The surface this binder covers has two faces: an exposed strand edge with the loops around it, and a greasy patch formed by neighbouring helices. The edge offers backbone for pairing, the patch offers hydrophobic side chains, and a few charged residues sit around them. The target is a contact-dependent growth inhibition system immunity protein from Hymenobacter, and the binder is a 63-residue minibinder. Structures and binding verdicts alike are computed from models of the interface, not measured.

Target sequence: MREVGLWPRLIEINYINLHETLNELEGRSFLAEAPTELIRKCIAYKKLPIGDLSVEQLRLLIGQNIGLPYLLPLAINMLAVDPLLEGDFYEGDLLMSVLRVDKDYWKEDIRNKKAVKAILELHKFRLQNEGIRELWQAIKVFEVA

Starting binder: MKSFRAFLEELPTITKEELEELAEEYGEIYVINIEDNKVLLFQTPDGSLKVYKLEEPEEEEEQ

Here is the predicted structure of the unmutated complex.
């Protein structure tokens, strides 16, 4: 196999262990009073091995900016195959959560930002033809930022 | 909806020989490492996207 020149840039993400939970990776961070349903779900999902998280659970956690260094690589792999994956709400709701990640986070995670950009370019035709209008608008904002 | 682990298990595999053929044909392949798997992304000439797990080169053919 020829390495240089024939391969796209290898995106060597830190080795990710799918058996670990977010509580193990980041430490527990809940000492909440009476938790809301959203907070209760976050607490519960942070106890699951990250490899066991579903599309909806990834969507919810990423939407809350939880566990991003560990969850974004997982979401990126799934979105590379199907950028219009649907959690509980609409086609593309996982991608929408990724696109709405805080801009300050992306300054520190250039590698995953580039991976998202590559996904958007590789699926450009499908996203334009099958994505909801809000998703396309979020893509434009993400790419300009 | 399936877990990420189930998603990973459902991905097709590609052999080293097949990868070499694709690399010559397409020119760009994105590689992402997750645990023991290298996940390969590439775009076909017709614009579709393919994603595979790379099979280890040392695998024996018993069957």
């Amino acid at each position: 196999m020829r390495e240089v020149g024939l391969w796209p840039r290898l995106i060597e993400i830190n080795y990710i262990n799918l058996h670990e939970t977010l509580n193990e990776l980041e430490g527990r961070s809940f000492l909440a009073e009476a938790p809301t349903e959203l907070i209760r779900k976050c607490i519960a999902y942070k106890k699951l091995p990250i490899g066991d998280l579903s599309v909806e659970q990834l969507r919810l956690l990423i939407g809350q900016n939880i566990g991003l260094p560990y969850l974004l690589p997982l979401a990126i792999n799934m979105l590379a195959v199907d950028p219009l994956l649907e959690g509980d709400f609409y086609e593309g709701d996982l991608l929408m959560s990724v696109l709405r990640v805080d801009k300050d986070y992306w300054k520190e995670d250039i590698r995953n930002k580039k991976a998202v950009k590559a996904i958007l370019e590789l699926h450009k035709f499908r996203l334009q033809n099958e994505g909801i209008r809000e998703l396309w608008q979020a893509i434009k904002v993400f790419e300009v930022a | 909806m399936k877990s990420f682990r189930a998603f990973l298990e459902e991905l097709p595999t590609i052999t080293k020989e097949e990868l070499e053929e694709l690399a010559e044909e397409y020119g760009e392949i994105y590689v992402i490492n997750i645990e023991d798997n290298k996940v390969l992304l590439f775009q076909t000439p017709d614009g579709s996207l393919k994603v595979y797990k790379l099979e280890e080169p040392e695998e024996e053919e018993e069957q």

The model does not settle the starting complex into a pose worth trusting, so the first old side chains have no reliable contacts to report. Each variant is compared with the running best, which at first is this start.

## Variant 1: L49V

L49 lies on the binder's third strand, and its original contacts are unknown. What is the expected affinity change for the L49V variant?

Prediction: None to speak of. The running best stays as it is. In the new model, V49 rests against L122 and H123 of the target. Valine is smaller than leucine but still hydrophobic, which may be why little changes.

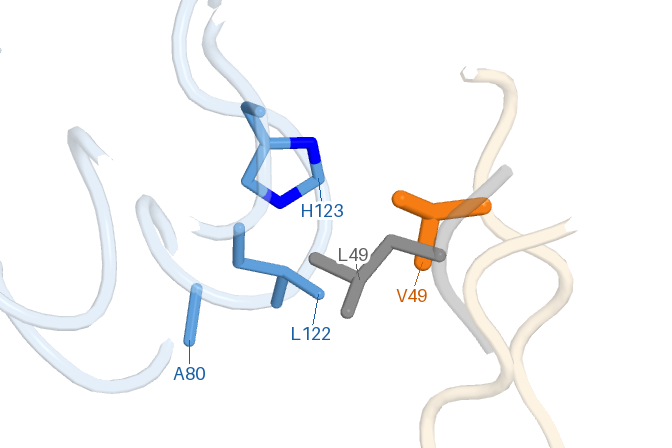
Close-up of L49V, with the old side chain gray, the new one orange and target residues A80, L122 and H123 blue. Dashes in these pictures mark polar contacts in a single prediction; the text follows the consensus of the predictions, so the two can differ.

## Variant 2: L19M

L19 sits on the binder's second helix, again with no dependable earlier contacts. Pick the right word for the L19M variant's binding: stronger or weaker?

Prediction: Neither; about equal. The start remains the running best. M19 makes no lasting contact with the target. Both side chains are hydrophobic and similar in size, so a small effect is plausible.

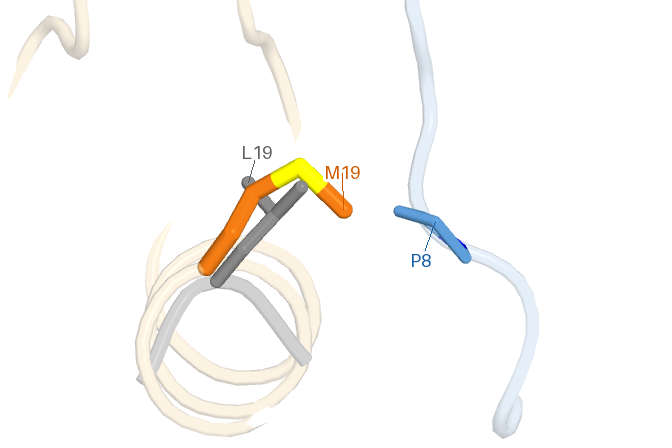
Close-up of L19M, the old binder laid onto the new pose, with target residue P8.

## Variant 3: K2F

K2 is in the loop at the binder's start, its old contacts also unknown. The mutation trades a positive charge for an aromatic ring. Would the K2F variant bind the target weaker than the running best, or stronger?

Prediction: Probably neither; roughly equal. K2 is kept. F2 lies against V55 and M78 of the target, and its backbone hydrogen-bonds with the backbone of V55. The ring finds hydrophobic company, yet the contacts do not show why that brings no predicted gain.

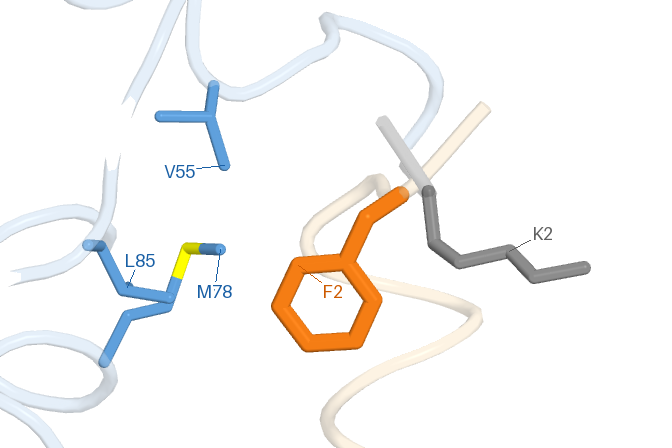
Close-up of K2F, with target residues V55, M78 and L85.

## Variant 4: S3N

S3 is the next residue along that loop, and its old contacts are just as uncertain. What is the expected affinity change for the S3N variant?

Prediction: An increase. S3N is carried forward as the running best. N3 now sits beside D52 of the target. Asparagine is larger than serine and still polar, so it may suit a charged neighbour better, though without a trusted earlier pose this is only an inference.

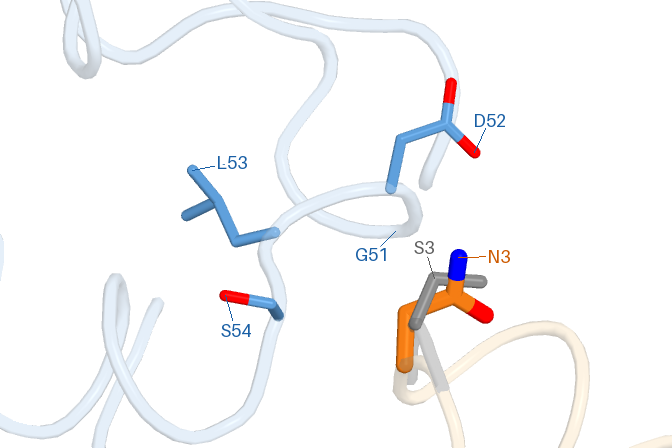
Close-up of S3N, with target residues G51, D52, L53 and S54.

## Variant 5: I34A

I34 is in the loop after the binder's first strand, where it leans on L18 of the target. The mutation strips away most of the side chain. Pick the right word for the I34A variant's binding: stronger or weaker?

Prediction: Stronger. I34A joins the running best. A34 still meets L18, so its own contact does not explain the gain. Nearby, the binder's R5 now hydrogen-bonds to H19, and E35 rests on H19 and hydrogen-bonds to its backbone. These added polar contacts may contribute.

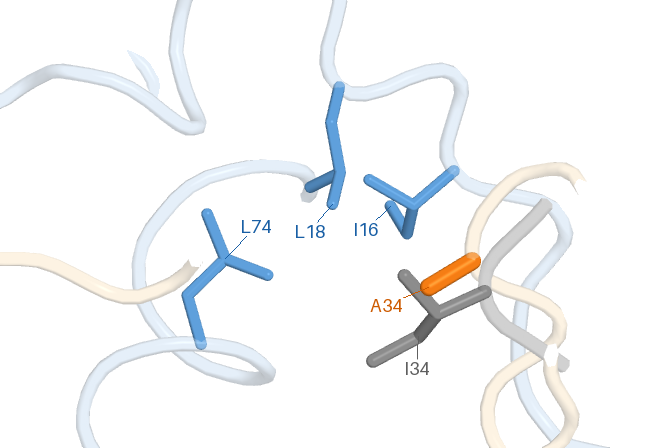
Close-up of I34A, with target residues I16, L18 and L74.

## Variant 6: V39Y

V39, on the binder's second strand, only grazes N77 of the target. Tyrosine is much larger and carries a hydroxyl. Would the V39Y variant bind the target weaker than the running best, or stronger?

Prediction: Weaker, most likely. V39 stays. Y39 has no lasting target contact, and losses appear elsewhere: I32 leaves P73, A34 leaves L18, and N33 gives up its backbone pairing with N14. The bulkier side chain may fit poorly here and disturb its surroundings.

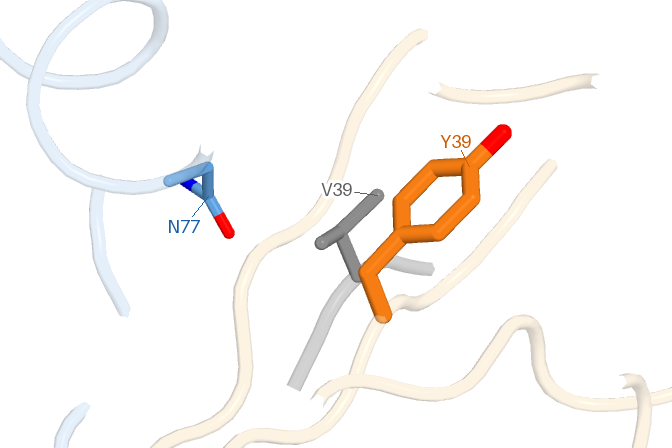
Close-up of V39Y, with target residue N77.

## Variant 7: M1L

M1, at the very start of the binder, touches M78 and L85 on the target's helical side. What is the expected affinity change for the M1L variant?

Prediction: None to speak of. M1 stays in the running best. L1 meets the same two residues, although E35 no longer rests on H19. One hydrophobic side chain replaces another, which fits the flat result.

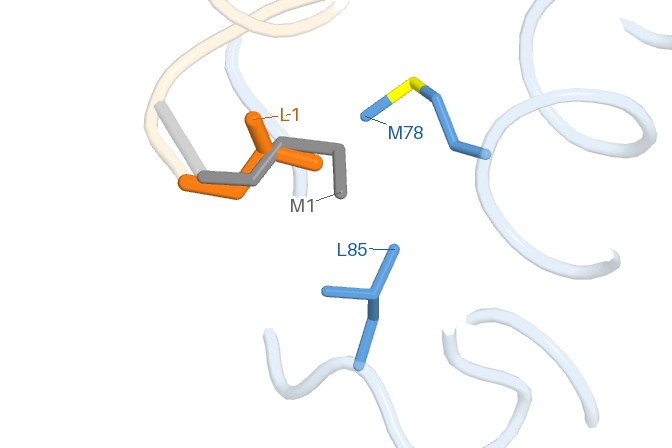
Close-up of M1L, with target residues M78 and L85.

## Variant 8: E35R

E35 is in the loop after strand 1. It rests on N17, L18 and H19 of the target, its side chain hydrogen-bonds to H19 and to the backbones of L18 and H19, and its own backbone pairs with I16. The mutation reverses its charge. Pick the right word for the E35R variant's binding: stronger or weaker?

Prediction: Weaker. E35 is kept. R35 still touches N17 and H19, but the listed hydrogen bonds and the contact with L18 are gone. A longer side chain of opposite charge probably cannot replace the glutamate's polar network.

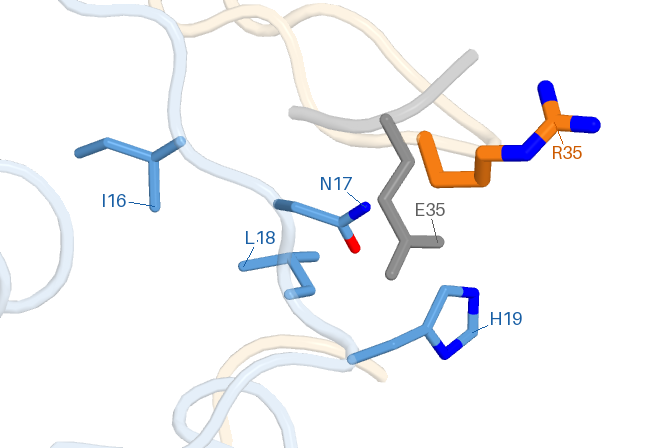
Close-up of E35R, with target residues I16, N17, L18 and H19.

## Variant 9: F7I

F7, on the binder's first helix, presses its ring against N77, M78 and V81 of the target. Isoleucine is hydrophobic but smaller, and has no ring. Would the F7I variant bind the target weaker than the running best, or stronger?

Prediction: Weaker, most likely, and by a wide margin. F7 stays. The model no longer gives a pose to rely on, so no new contacts can be read. Loss of the broad aromatic surface is a reasonable suspect.

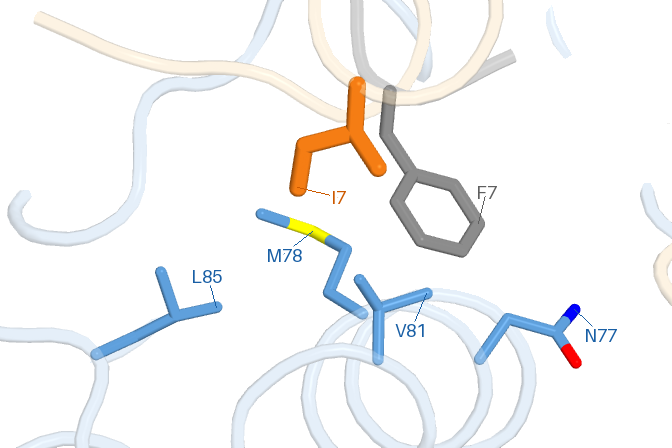
Close-up of F7I, with target residues N77, M78, V81 and L85.

## Variant 10: Y30F+L41M

Two mutations arrive together on neighbouring stretches of sheet. Y30, on strand 1, touches I13, R111 and A115 of the target; L41, on strand 2, brushes I76, N77, A80 and A115. What is the expected affinity change for the Y30F+L41M variant?

Prediction: An increase. Both mutations enter the running best. F30 now lies against I11, I13, K114 and A115, while M41 settles on A80 and A115. Q43 also gains L122, though I32 loses I16. Removing tyrosine's hydroxyl may suit this largely hydrophobic setting, but the pair cannot be split into separate credits.

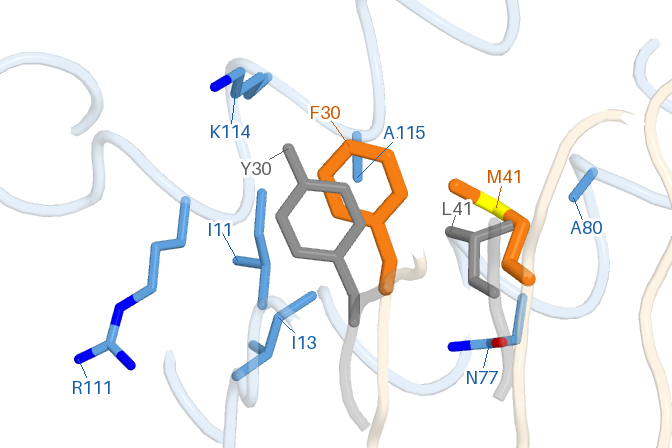
Close-up of Y30F+L41M, with target residues I11, I13, N77, A80, R111, K114 and A115.

## Variant 11: E35Q+E56K

E35 currently leans on L18, hydrogen-bonds through its side chain to the backbones of L18 and H19, and pairs by backbone with I16. E56, near the binder's tail, has no lasting target contact. One mutation removes a negative charge; the other reverses one. Pick the right word for the E35Q+E56K variant's binding: stronger or weaker?

Prediction: Weaker, by a large step. Neither mutation is kept. Q35 retains the backbone pairing and hydrogen-bonds to H19, but loses its bonds to the backbones of L18 and H19. K56 still touches nothing. Loss of charge at 35 may matter, but this variant cannot apportion the blame.

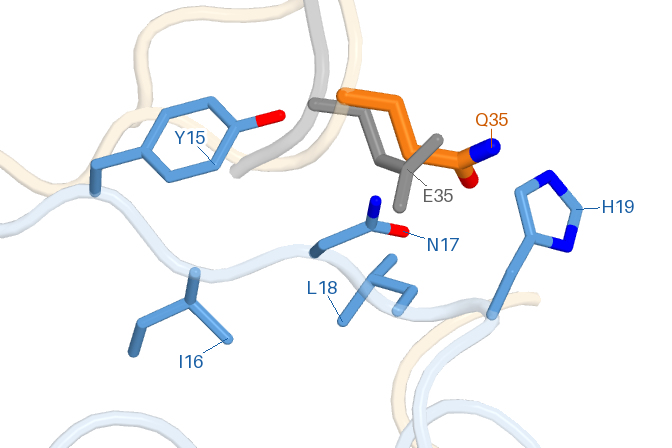
Close-up of E35Q from the E35Q+E56K variant, with target residues Y15, I16, N17, L18 and H19.

## Variant 12: L49I

L49, on strand 3, now has a clear position against A80, I119 and L122 of the target. Isoleucine has the same number of atoms in a different shape. Would the L49I variant bind the target weaker than the running best, or stronger?

Prediction: Weaker, most likely, and much so. L49 stays. I49 meets L122 and H123 but loses A80 and I119. Elsewhere, E20 leaves L6, and A23's backbone loses its hydrogen bond to R9. The changed shape may fit this pocket less well.

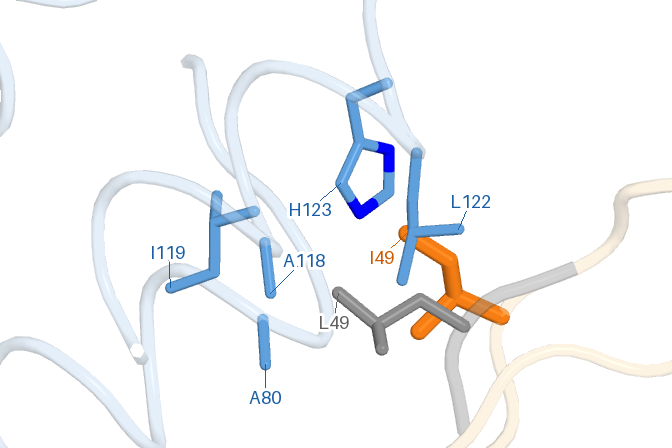
Close-up of L49I, with target residues A80, A118, I119, L122 and H123.

## Variant 13: A34L

Position 34 comes up again. A34 touches only L18 of the target, and leucine offers far more hydrophobic surface. What is the expected affinity change for the A34L variant?

Prediction: An increase. L34 enters the running best. It reaches both I16 and L18, and this added hydrophobic contact may outweigh what is lost: A23's backbone bond to R9, E35's backbone pairing with I16, and E35's side-chain bond to the backbone of L18.

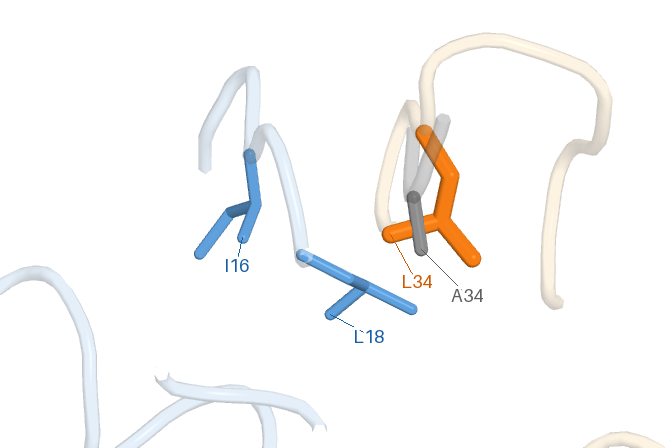
Close-up of A34L, with target residues I16 and L18.

## Variant 14: E56K

Here E56K stands alone. E56 has no lasting contact with the target. Pick the right word for the E56K variant's binding: stronger or weaker?

Prediction: Weaker. E56 stays. K56 is equally free of the target, and N33 even gains a hydrogen bond to E12. The contacts do not explain the drop.

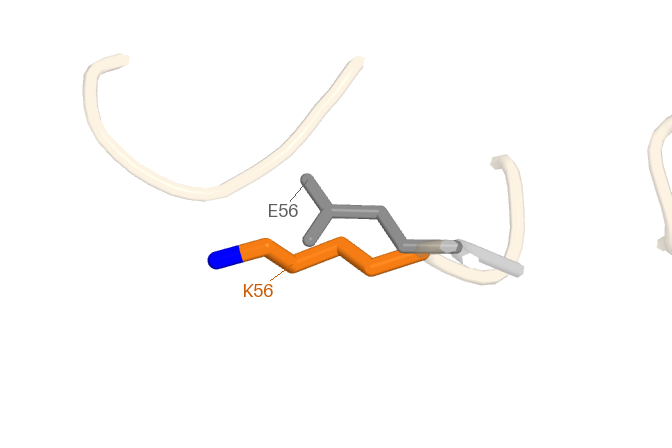
Close-up of E56K, with no target residue near enough to be drawn.

## Variant 15: K38Y+L49I

K38, on strand 2, has no steady target contact, while L49 rests on A80, I119 and L122. Would the K38Y+L49I variant bind the target weaker than the running best, or stronger?

Prediction: Weaker, most likely, by a large margin. Both old residues stay. Y38 finds no target contact and I49 keeps only L122. F4 and R5 gain contacts around G51 and L53, but V31 loses E12. The reduced hydrophobic contact at 49 may contribute, though K38Y's share is unknown.

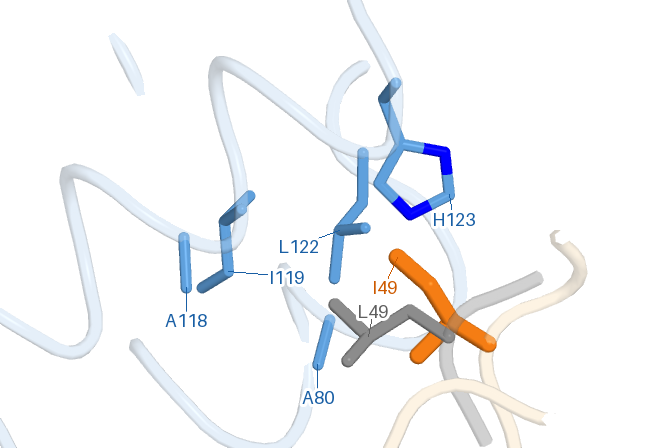
Close-up of L49I from the K38Y+L49I variant, with target residues A80, A118, I119, L122 and H123.

## Variant 16: F30Y+L34T

F30 lies against I11, I13, K114 and A115; L34 covers I16 and L18. Both mutations introduce a hydroxyl. What is the expected affinity change for the F30Y+L34T variant?

Prediction: A decrease, and a large one. F30 and L34 stay. Y30 loses K114, T34 loses I16, and Q43 loses L122. R5 and E35 pick up contacts around L18 and G51, evidently without compensating. Added polarity on hydrophobic ground is a likely cause, but the two mutations are not separated.

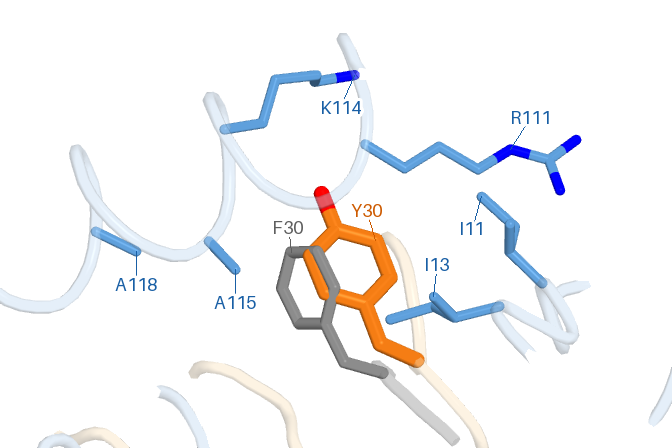
Close-up of F30Y from the F30Y+L34T variant, with target residues I11, I13, R111, K114, A115 and A118.

## Variant 17: L49I

This time L49I is alone on the current running best, where L49 touches A80, I119 and L122. Pick the right word for the L49I variant's binding: stronger or weaker?

Prediction: Weaker, again by a large step. L49 stays. I49 holds I119 and L122 and adds A118, but loses A80, as in both earlier L49I variants. Q43 also leaves L122. Shape may matter here, although such modest contact changes do not fully explain so large a drop.

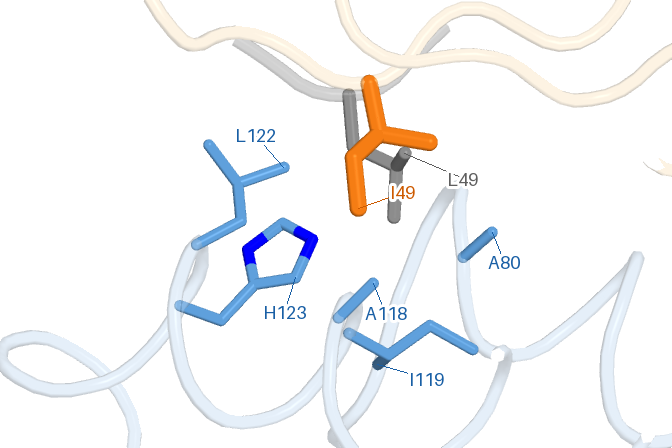
Close-up of L49I on the later running best, with target residues A80, A118, I119, L122 and H123.

## Variant 18: R5E

R5, on helix 1, forms a salt bridge with D52 of the target, hydrogen-bonds to the backbone of L18, and pairs by backbone with G51. The mutation reverses its charge. Would the R5E variant bind the target weaker than the running best, or stronger?

Prediction: Weaker, most likely, and far weaker. R5 stays. E5 keeps the backbone pairing and touches L18 and G51, but its negative charge now sits close to that of D52. Repulsion in place of attraction is the probable reason.

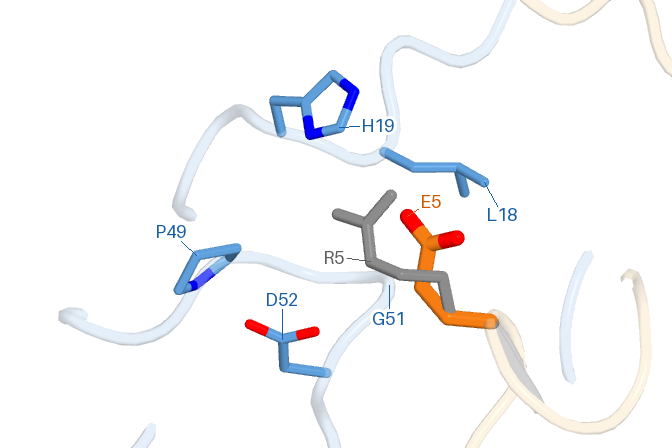
Close-up of R5E, with target residues L18, H19, P49, G51 and D52.

## Variant 19: L22I

L22, on helix 2, has no lasting target contact. What is the expected affinity change for the L22I variant?

Prediction: A decrease, and a large one. L22 stays. I22 does not reach the target either, and M41 even gains I76. The contacts offer no explanation; an effect within the binder itself is possible but not shown.

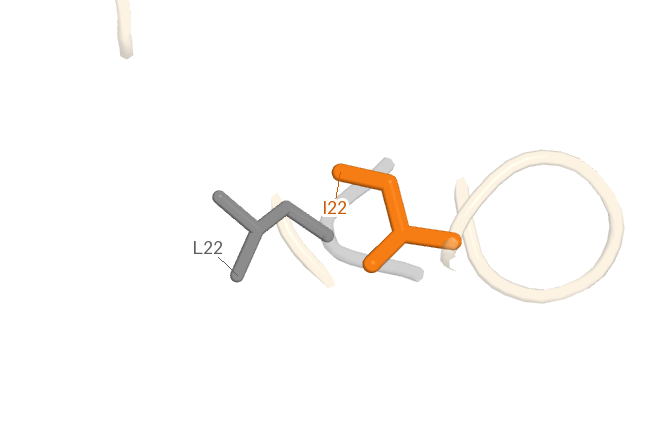
Close-up of L22I, with no target residue near enough to be drawn.

## What this surface asks for

The overall best is the A34L variant, which differs from the start by S3N, Y30F, I34L and L41M. It is predicted to bind far better than the start, in a pose the model now holds with confidence.

Final binder: MKNFRAFLEELPTITKEELEELAEEYGEIFVINLEDNKVLMFQTPDGSLKVYKLEEPEEEEEQ

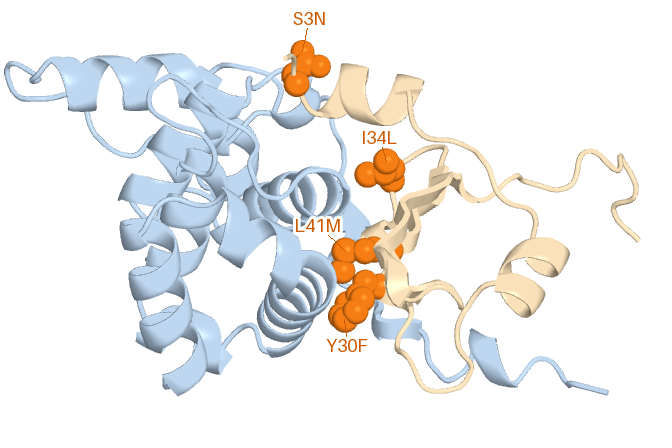
The whole final complex, target pale blue and binder pale orange, with side chains that differ from the start shown as orange spheres.

The predictions favor a binder that treats the two faces differently. Along the target's strand edge, I29, V31 and N33 pair by backbone with R9, I11, I13 and I16. Against the helices, the binder needs hydrophobic side chains: F7 on N77, M78 and V81, where isoleucine fares far worse, and L49 on A80, I119 and L122, where isoleucine fails repeatedly. Valine at 49 looks neutral, but only against the uncertain start.

F30 and M41 also serve this greasy ground, though they arrive together and their shares stay unknown. At 34, leucine is favored over alanine, yet alanine is favored over the original isoleucine, so size alone is not the rule. Threonine there appears only alongside F30Y, in a variant that does badly.

Charge matters at the rim. Position 5 wants a positive side chain facing D52, and a negative one is best avoided. Position 35 favors glutamate: arginine is predicted weaker, and glutamine is too, though only in company with E56K. Asparagine at 3 suits its place beside D52.

Finally, distance from the target is no licence to mutate. L22I and E56K are predicted to hurt without touching it, so such positions are best left alone unless there is good reason to change them.